The target was a peptidylprolyl isomerase from Protostomia, with this sequence: MGVTIEELSPGDGRTFPKKGQLVVVHYTGTLDNGDVFDSSRDRGVPFKFHLGKGEVIKGWEEGIAKMSVGQRARLTCSPDYAYGNRGHPGVIPPKATLRFDVELLRLE

The starting binder was a nanobody, numbered sequentially along its chain: EVQLQASGGGFVQPGGSLRLSCAASGYTIRSFAIGWFRQAPGKEREFVSAINSGREVSTYYADSVKGRFTISRDNSKNTVYLQMNSLRAEDTATYYCAPLIPVKRDGLLGAYDYWGQGTQVTVSS

Backbone model:
């Protein structure tokens, strides 16, 4: 698959995001070389998105849907589940695998 | 939402220079890629330049400004700069800076959600 999930801390095991729900997370994203390219934790403000609405990269759409509330996990997103062969100049290199330390804080 | 504040705009003759600053209050921008964007009257907002947050700093420039503009960051001052040299009339625009949120799929990496007030750059002969 294009996203793999490695549990870092368990969630409640019962409350999973559904399509259309507002998902609230903290995350830290890194490239293969260990460089942080983005972190909501450094902003001090959780990041929010609606699941299943195409608001985020495919690796998040599929990976975070499999997390329960309270879970912290590392998502590894292959390029085709992120920015593909082109990347995004200045931010995401071409063909980049992206890793995210994600904590699912709550659903709203 | 957190917004970045662009400043340093002004009036300048063609061939002149300006340095724009992009600063945040209330949090650290160290872990963000930062983008500069501009919008001229009657035109769509367009990408100008970006700088990543990594240990090995990489920069990117739109073709229209490459060789004339230089982006840099000073994490000790929590600020990103855009040095604009050899300015031309077509560089006249309101300039904005924003954090880039790579997980978003809105074409500008979420920058639209974080616009502050821009700073006006006017290049006229």
């Amino acid at each position: 698959m294009g996203v793999t999930i490695e549990e870092l801390s368990p969630g409640d095991g019962r409350t999973f995001p559904k399509k259309g729900q507002l998902v609230v997370v903290h995350y830290t994203g890194t490239l293969d070389n260990g460089d942080v390219f983005d972190s909501s934790r450094d902003r001090g403000v959780p990041f929010k998105f609606h699941l299943g609405k195409g608001e985020v990269i495919k690796g998040w759409e599929e990976g975070i849907a499999k997390m329960s509330v309270g879970q912290r996990a590392r998502l590894t997103c292959s390029p085709d589940y992120a920015y593909g062969n082109r990347g995004h100049p200045g931010v995401i290199p071409p063909k980049a695998t992206l890793r995210f330390d994600v904590e699912l804080l709550r659903l709203e | 939402e957190v917004q970045l504040q662009a400043s340093g705009g002004g009036f300048v003759q063609p061939g002149g220079s300006l340095r724009l600053s992009c600063a945040a209050s209330g949090y650290t921008i160290r872990s963000f890629a930062i983008g500069w964007f501009r919008q001229a009257p009657g035109k769509e907002r367009e990408f100008v330049s970006a700088i990543n947050s990594g240990r090995e700093v990489s920069t990117y420039y739109a073709d229209s400004v490459k060789g004339r503009f230089t982006i840099s960051r000073d994490n000790s001052k929590n600020t990103v700069y855009l040095q604009m040299n050899s300015l031309r009339a077509e560089d006249t625009a309101t300039y904005y800076c924003a954090p880039l949120i790579p997980v978003k799929r809105d074409g500008l990496l979420g920058a639209y959600d974080y616009w502050g007030q821009g700073t006006q750059v006017t290049v006229s002969s």

All structures and outcomes described here were computed, by predicting each complex and assessing its interface, and none was measured.

The first design combined S31D, A33P, G54D and V103W. In the parent, S31 and A33 of CDR1 met target D42 and V91, respectively, G54 of CDR2 grazed target D35 and V36, and V103 of CDR3 nestled among target F47, W60 and F100. Relative to the parent, these substitutions made a much poorer predicted binder. No reliable complex emerged; tryptophan may have overfilled the aromatic pocket, although its effect was not isolated.

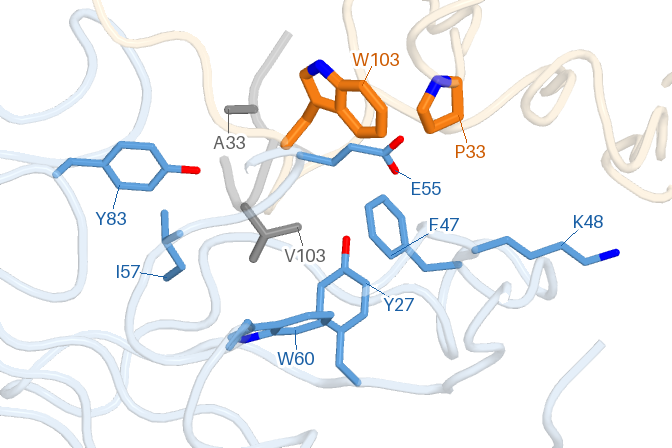
V103W and A33P near target F47, I57 and W60, with old side chains in gray, new ones in orange and target residues in blue. The close-ups each come from a single predicted structure, whose polar contacts are dashed; a bond that most other predictions lack is treated as absent in the text.

P102T replaced a CDR3 proline that rested against target F37, D38, V91 and I92. This was a predicted downgrade to binding. Threonine added hydrogen bonding to target D38 but lost V91 and I92, suggesting that nonpolar contact was worth more here than the polar gain.

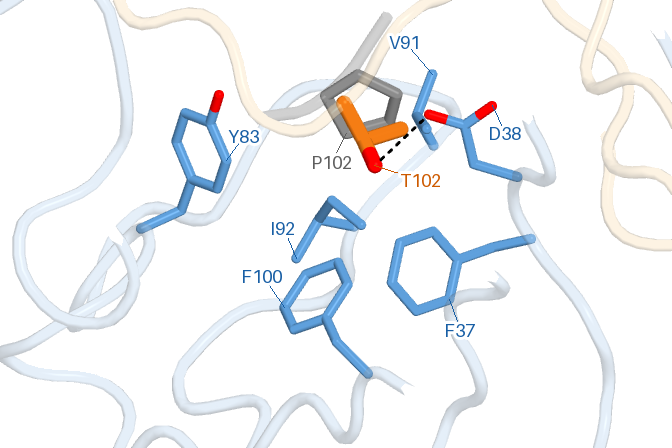
P102T with target F37, D38, V91 and I92.

Next came F32P, A33F, L100I and R105E. Binder F32 had leaned on target R43, A33 and L100 on target V91, and R105 had paired its backbone with target E55. This variant was predicted to bind far more loosely. It could not be placed reliably, so repulsion between the new glutamate and target E55 remained only one possible cause.

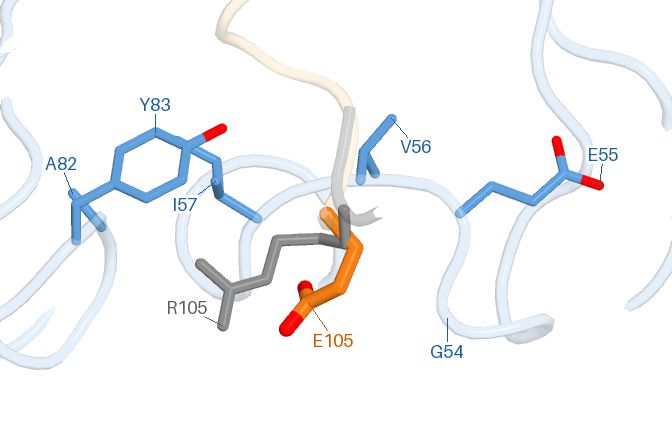
R105E with target E55, V56 and I57.

F32I and L100Y revisited the contacts with target R43 and V91, alongside S53V and R55Y in CDR2, where the parent hydrogen-bonded to target V36 and D35. All told, the variant was expected to bind more weakly. Its position on the target was uncertain, leaving no contacts to explain the result.

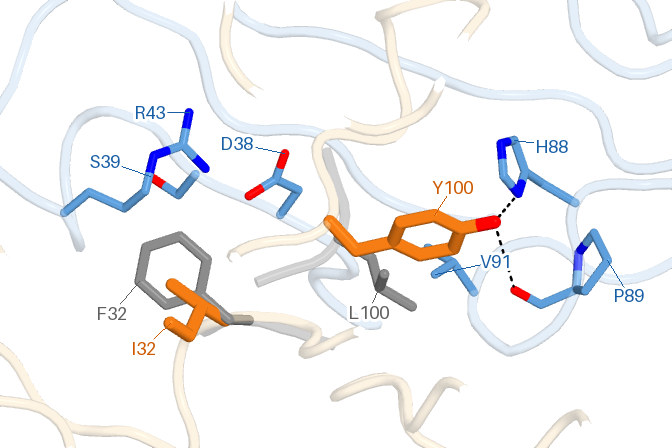
L100Y and F32I with target D38, R43 and V91.

F32D alone exchanged the ring lying against target R43 for a carboxylate. The substitution made a better predicted binder, which became the parent. Aspartate formed a salt bridge with target R43, apparently outweighing its proximity to the like charge of target D38.

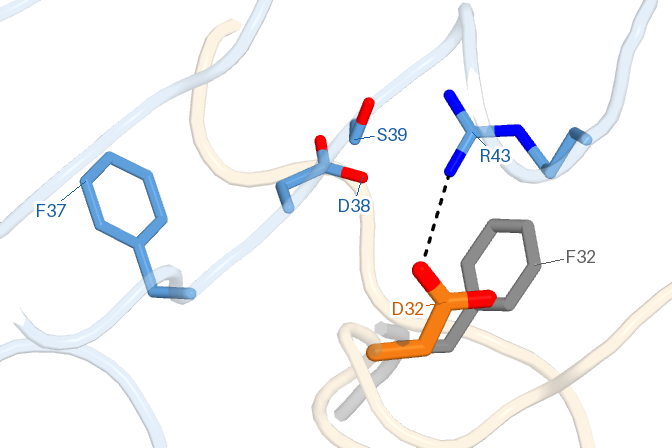
F32D with target D38 and R43.

The following design carried Y27W, S31I, K104T and L109R. In the binder, Y27 had touched target R43, S31 had hydrogen-bonded to target D38 and D42, K104 had met target F47 and Y83, and L109 had lain against target Y83, H88 and V91. The set amounted to a large predicted downgrade. Without a dependable model of the complex, the loss could not be traced to any one substitution.

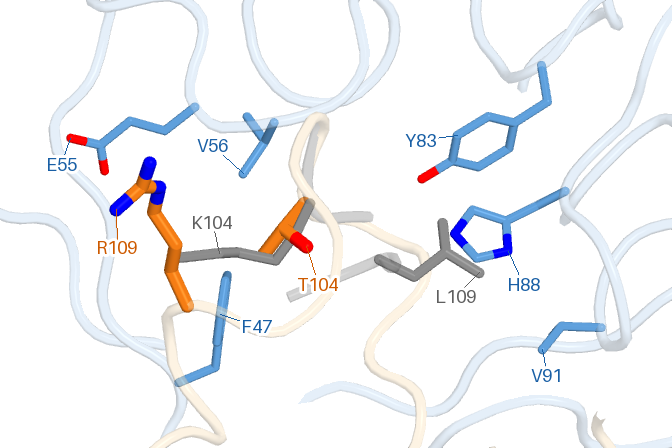
K104T and L109R with target F47, Y83, H88 and V91.

T28L, D32Y, S53I and K104P altered a marginal contact with target D42, the salt bridge to target R43, a hydrogen bond to target V36 and the contacts with target F47 and Y83, respectively. Predicted binding was much looser than the parent's. No trustworthy arrangement was found, though tyrosine could not have preserved the salt bridge, nor isoleucine a side-chain hydrogen bond.

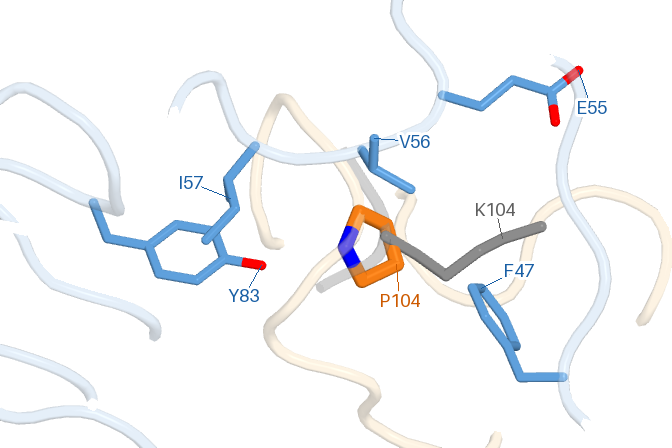
K104P with target F47, V56 and Y83.

T28Q, I51G, I101D and Y114D were then combined. Binder I101 had rested on target F47, whereas T28, I51 and Y114 only brushed target D42, G90 and R43. Overall, the variant was computed to bind much more weakly. The binding mode was unresolved; a charge beside target F47 may have been costly, as may the loss of the I51 side chain from the nanobody fold.

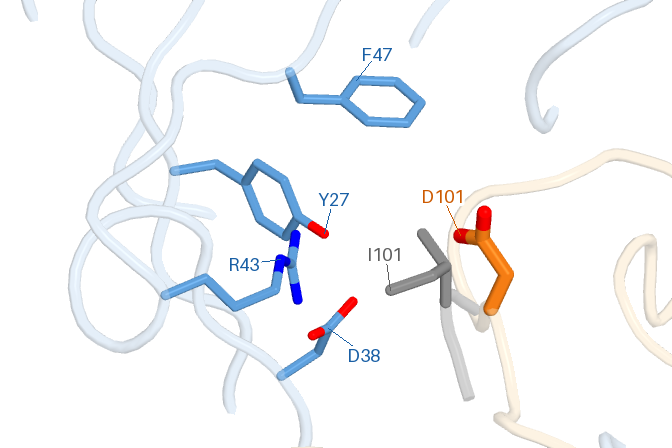
I101D with target Y27, D38, R43 and F47.

Another design joined S31N, D32N, P102L and L108Y. Binder S31 had engaged target D38 and D42, D32 held the salt bridge to target R43, P102 lay against target F37, D38, V91 and I92, and L108 had no stable contact. Together these made a better predicted binder than the parent, and all were carried forward.

N31 added contact with target V36, while N32 gave up the salt bridge and hydrogen-bonded to target D38, which it no longer repelled. L102 retained the nonpolar contacts and reached target H88, and Y108 lay against target H88 and P89, bonding to the latter's backbone. Elsewhere, binder S58 gained target G90 and V103 gained target Y27, while L109 lost target Y83 and V91. Wider coverage and relief of repulsion plausibly helped, but the credit could not be divided.

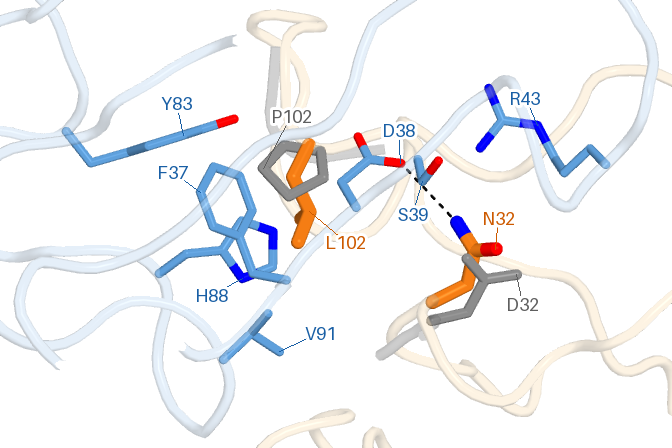
P102L and D32N with target F37, D38, R43, H88 and V91.

Y27H and R55Y replaced a tyrosine touching target R43 and an arginine that now formed a salt bridge with target D35 and a hydrogen bond to the N33 backbone. The pair represented a severe downgrade to predicted binding. H27 only skimmed target D42, Y55 moved to target L31 and P93, and binder N32 and S58 lost their hydrogen bonds. Removing the charge pair probably contributed.

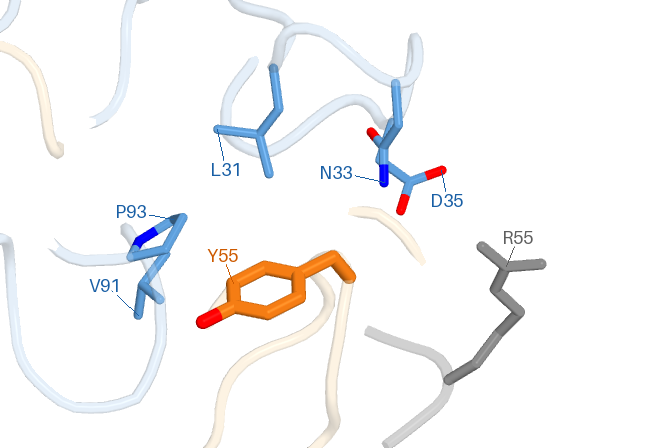
R55Y, with the old binder overlaid on the new pose, near target L31, N33, D35 and P93.

K104Y and Y114F both lay in CDR3, where K104 touched target F47 and bonded through its backbone to target Y83, and Y114 had no persistent partner. The variant was predicted to bind far more tightly and became the parent. Y104 kept the same partners and F114 settled against target R43 and V45, although L102 lost target H88. An aromatic ring may have suited target F47 better than lysine, and a ring without a hydroxyl may have suited target V45, but neither substitution was tested alone.

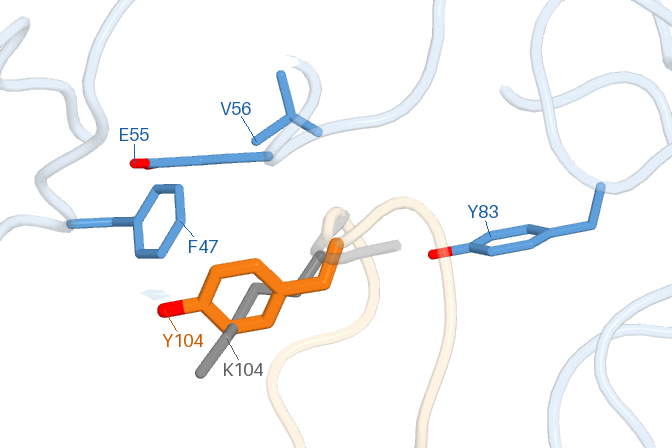
K104Y with target F47, V56 and Y83.

S58T, L102P, Y108L and A111P followed. Binder S58 and Y108 had bonded to the backbone of target G90 and P89, L102 had engaged target F37, D38, Y83 and V91, and A111 had grazed target R43. Taken together, the variant was expected to bind much more weakly. The hydrogen bonds to target G90, P89 and D38 disappeared, as did that from binder G107 to target H88. Despite some new contacts, the grip on the target's 88–91 loop appeared to have slackened.

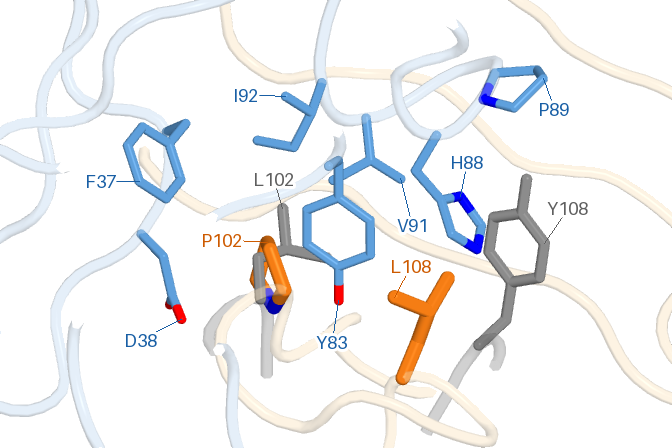
L102P and Y108L with target F37, D38, H88, P89 and V91.

The next design comprised N52H, L100F, Y104F and F114Y. Binder N52 had touched target V91, L100 had skirted target D38, R43 and V91, Y104 had met target F47 and Y83, and F114 had covered target R43 and V45. These substitutions made a far poorer predicted binder than the parent. No credible complex was obtained, so the importance of the Y104 hydroxyl remained unknown.

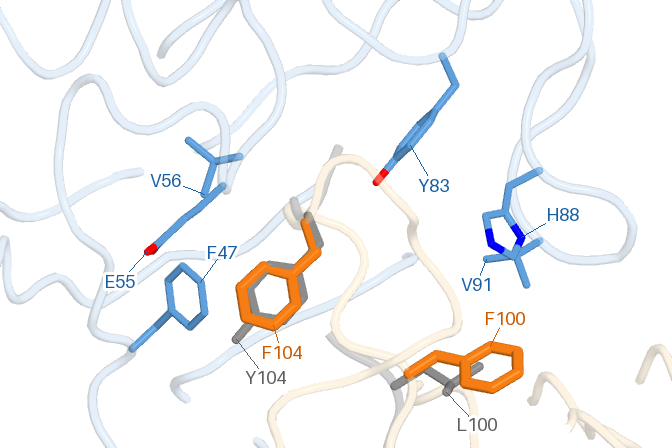
Y104F and L100F with target F47, Y83, H88 and V91.

L102H was paired with F114Y, changing the leucine against target F37, D38 and V91 and the ring against target R43 and V45. This was a major predicted downgrade. Histidine kept the leucine's partners, while Y114 bonded to the backbone of target R43 but left V45, and binder R55 and S58 lost some contact. Added polarity at either largely nonpolar site could have been responsible.

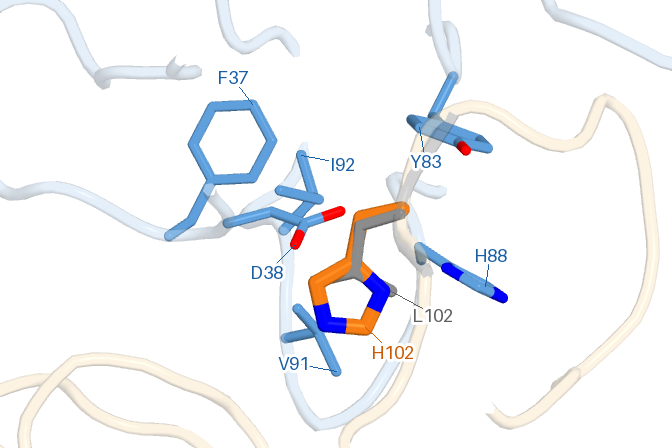
L102H with target F37, D38, Y83 and V91.

L102P with F114Y returned the same two contact sites to their starting residues. Modelled binding was again much looser than the parent's. Y114 retained target R43 and V45 this time, and P102 touched target I92 but, lacking a backbone NH, could not donate the hydrogen bond to target D38. That loss offered one explanation, although F114Y, shared with the previous two designs, may also have mattered.

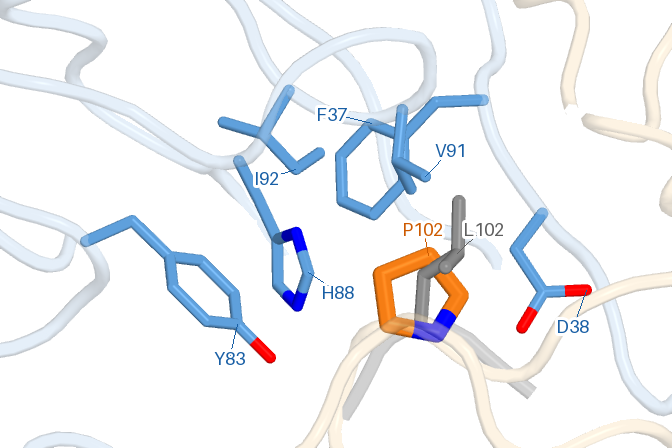
L102P with target F37, D38, V91 and I92.

N32G and F114P replaced the side chains that bonded to target D38 and covered target R43 and V45. On the whole, this variant was predicted to bind far more weakly. G32 scarcely reached target F37, P114 found no lasting partner, and binder N31 lost target V36. New contacts from binder V2 and V103 apparently did not compensate.

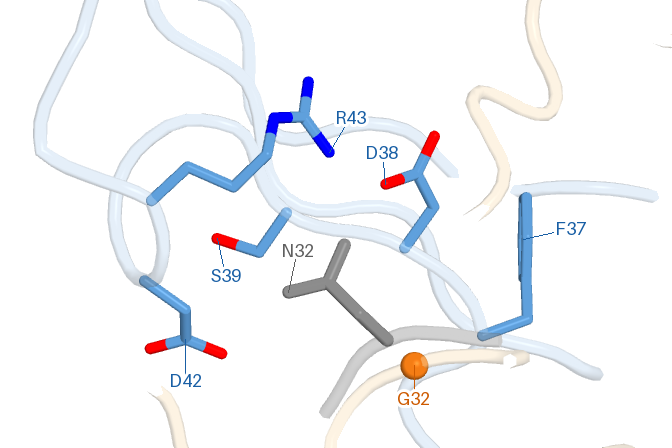
N32G with target F37, D38 and R43.

N32Y and Y108L altered the residues hydrogen-bonded to target D38 and P89. Relative to the parent, they yielded a much poorer predicted binder. Y32 engaged target D42 instead, and L108 kept only target H88. Binder N52 gained target G90, but N31 and S53 lost contacts with target V36 and A33 lost target V91, suggesting that the bulky ring may have displaced neighboring residues.

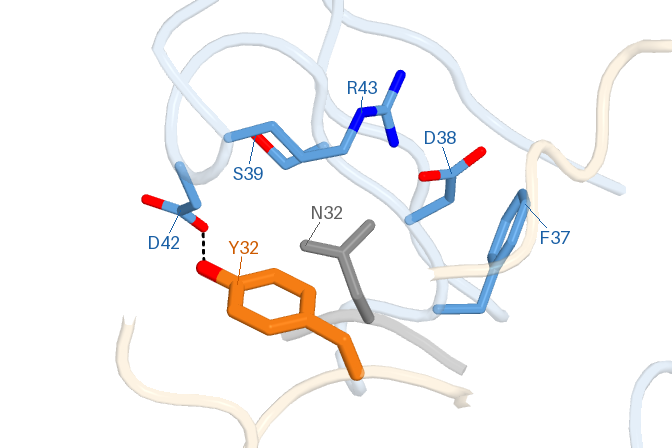
N32Y with target D38, D42 and R43.

N31K alone changed the asparagine that touched target V36, paired its backbone with target D38 and hydrogen-bonded to target D42. The substitution was a downgrade to predicted binding. Lysine merely rested against target D42 without forming a salt bridge, so a short polar side chain seemed to fit better than a long one of complementary charge.

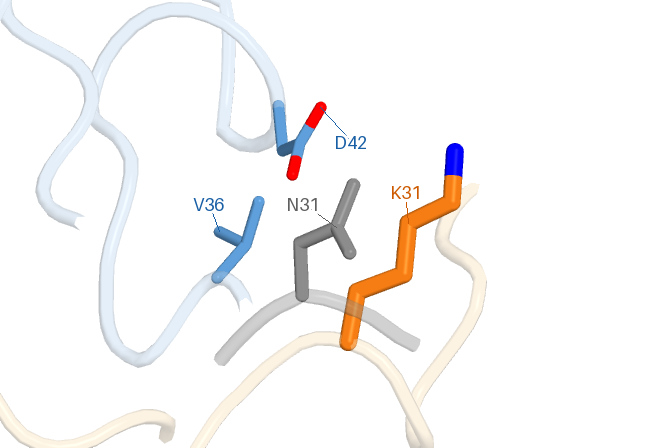
N31K with target V36 and D42.

Y104G and A111D changed the ring lying on target F47 and an alanine at the margin of target R43. The variant was computed to bind much more loosely. G104 preserved the backbone bond to target Y83 but lost F47, while D111 formed a salt bridge with target R43. The lost contact and glycine's flexibility probably outweighed that gain, though the substitutions were not separated.

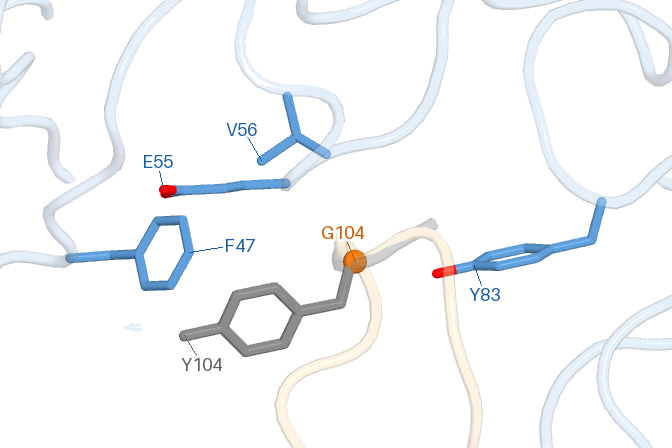
Y104G with target F47, V56 and Y83.

The best design overall was the one produced by K104Y and Y114F, which also carried S31N, F32N, P102L and L108Y relative to the start. It had a confidently modelled interface and was predicted to bind far better than the starting nanobody. Its sequence was: EVQLQASGGGFVQPGGSLRLSCAASGYTIRNNAIGWFRQAPGKEREFVSAINSGREVSTYYADSVKGRFTISRDNSKNTVYLQMNSLRAEDTATYYCAPLILVYRDGYLGAYDFWGQGTQVTVSS

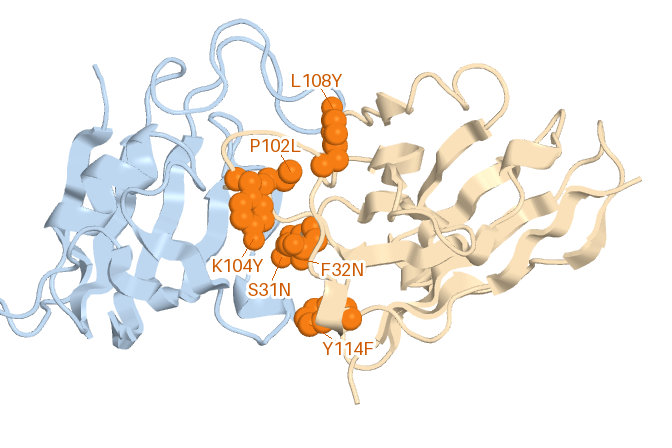
The final complex, with the target in pale blue, the binder in pale orange and side chains that differ from the start as orange spheres.

The predictions favored a nonpolar and aromatic CDR3 at the center of the interface. Binder V103 occupied the pocket of target Y27, F47, W60 and F100, with I101 and Y104 against target F47 and L102 against target F37 and V91. Backbone hydrogen bonds from binder residues 102–105 to target D38, Y83, I57 and E55 secured this segment. On its flanks, the preferred design had tyrosine at 108 for target H88 and P89, and phenylalanine at 114 for target R43 and V45.

Around this core, the predictions favored short polar side chains at binder positions 31 and 32 for target D42 and D38, serines at 53 and 58 for the backbone of target V36 and G90, and arginine at 55 for target D35. They disfavored threonine at 102 and lysine at 31. Less certainly, because these substitutions came in combination, they argued against tryptophan at 103, glycine at 104, histidine or a return to proline at 102, tyrosine at 32, 55 or 114, and any new salt bridge gained at the expense of nonpolar contact.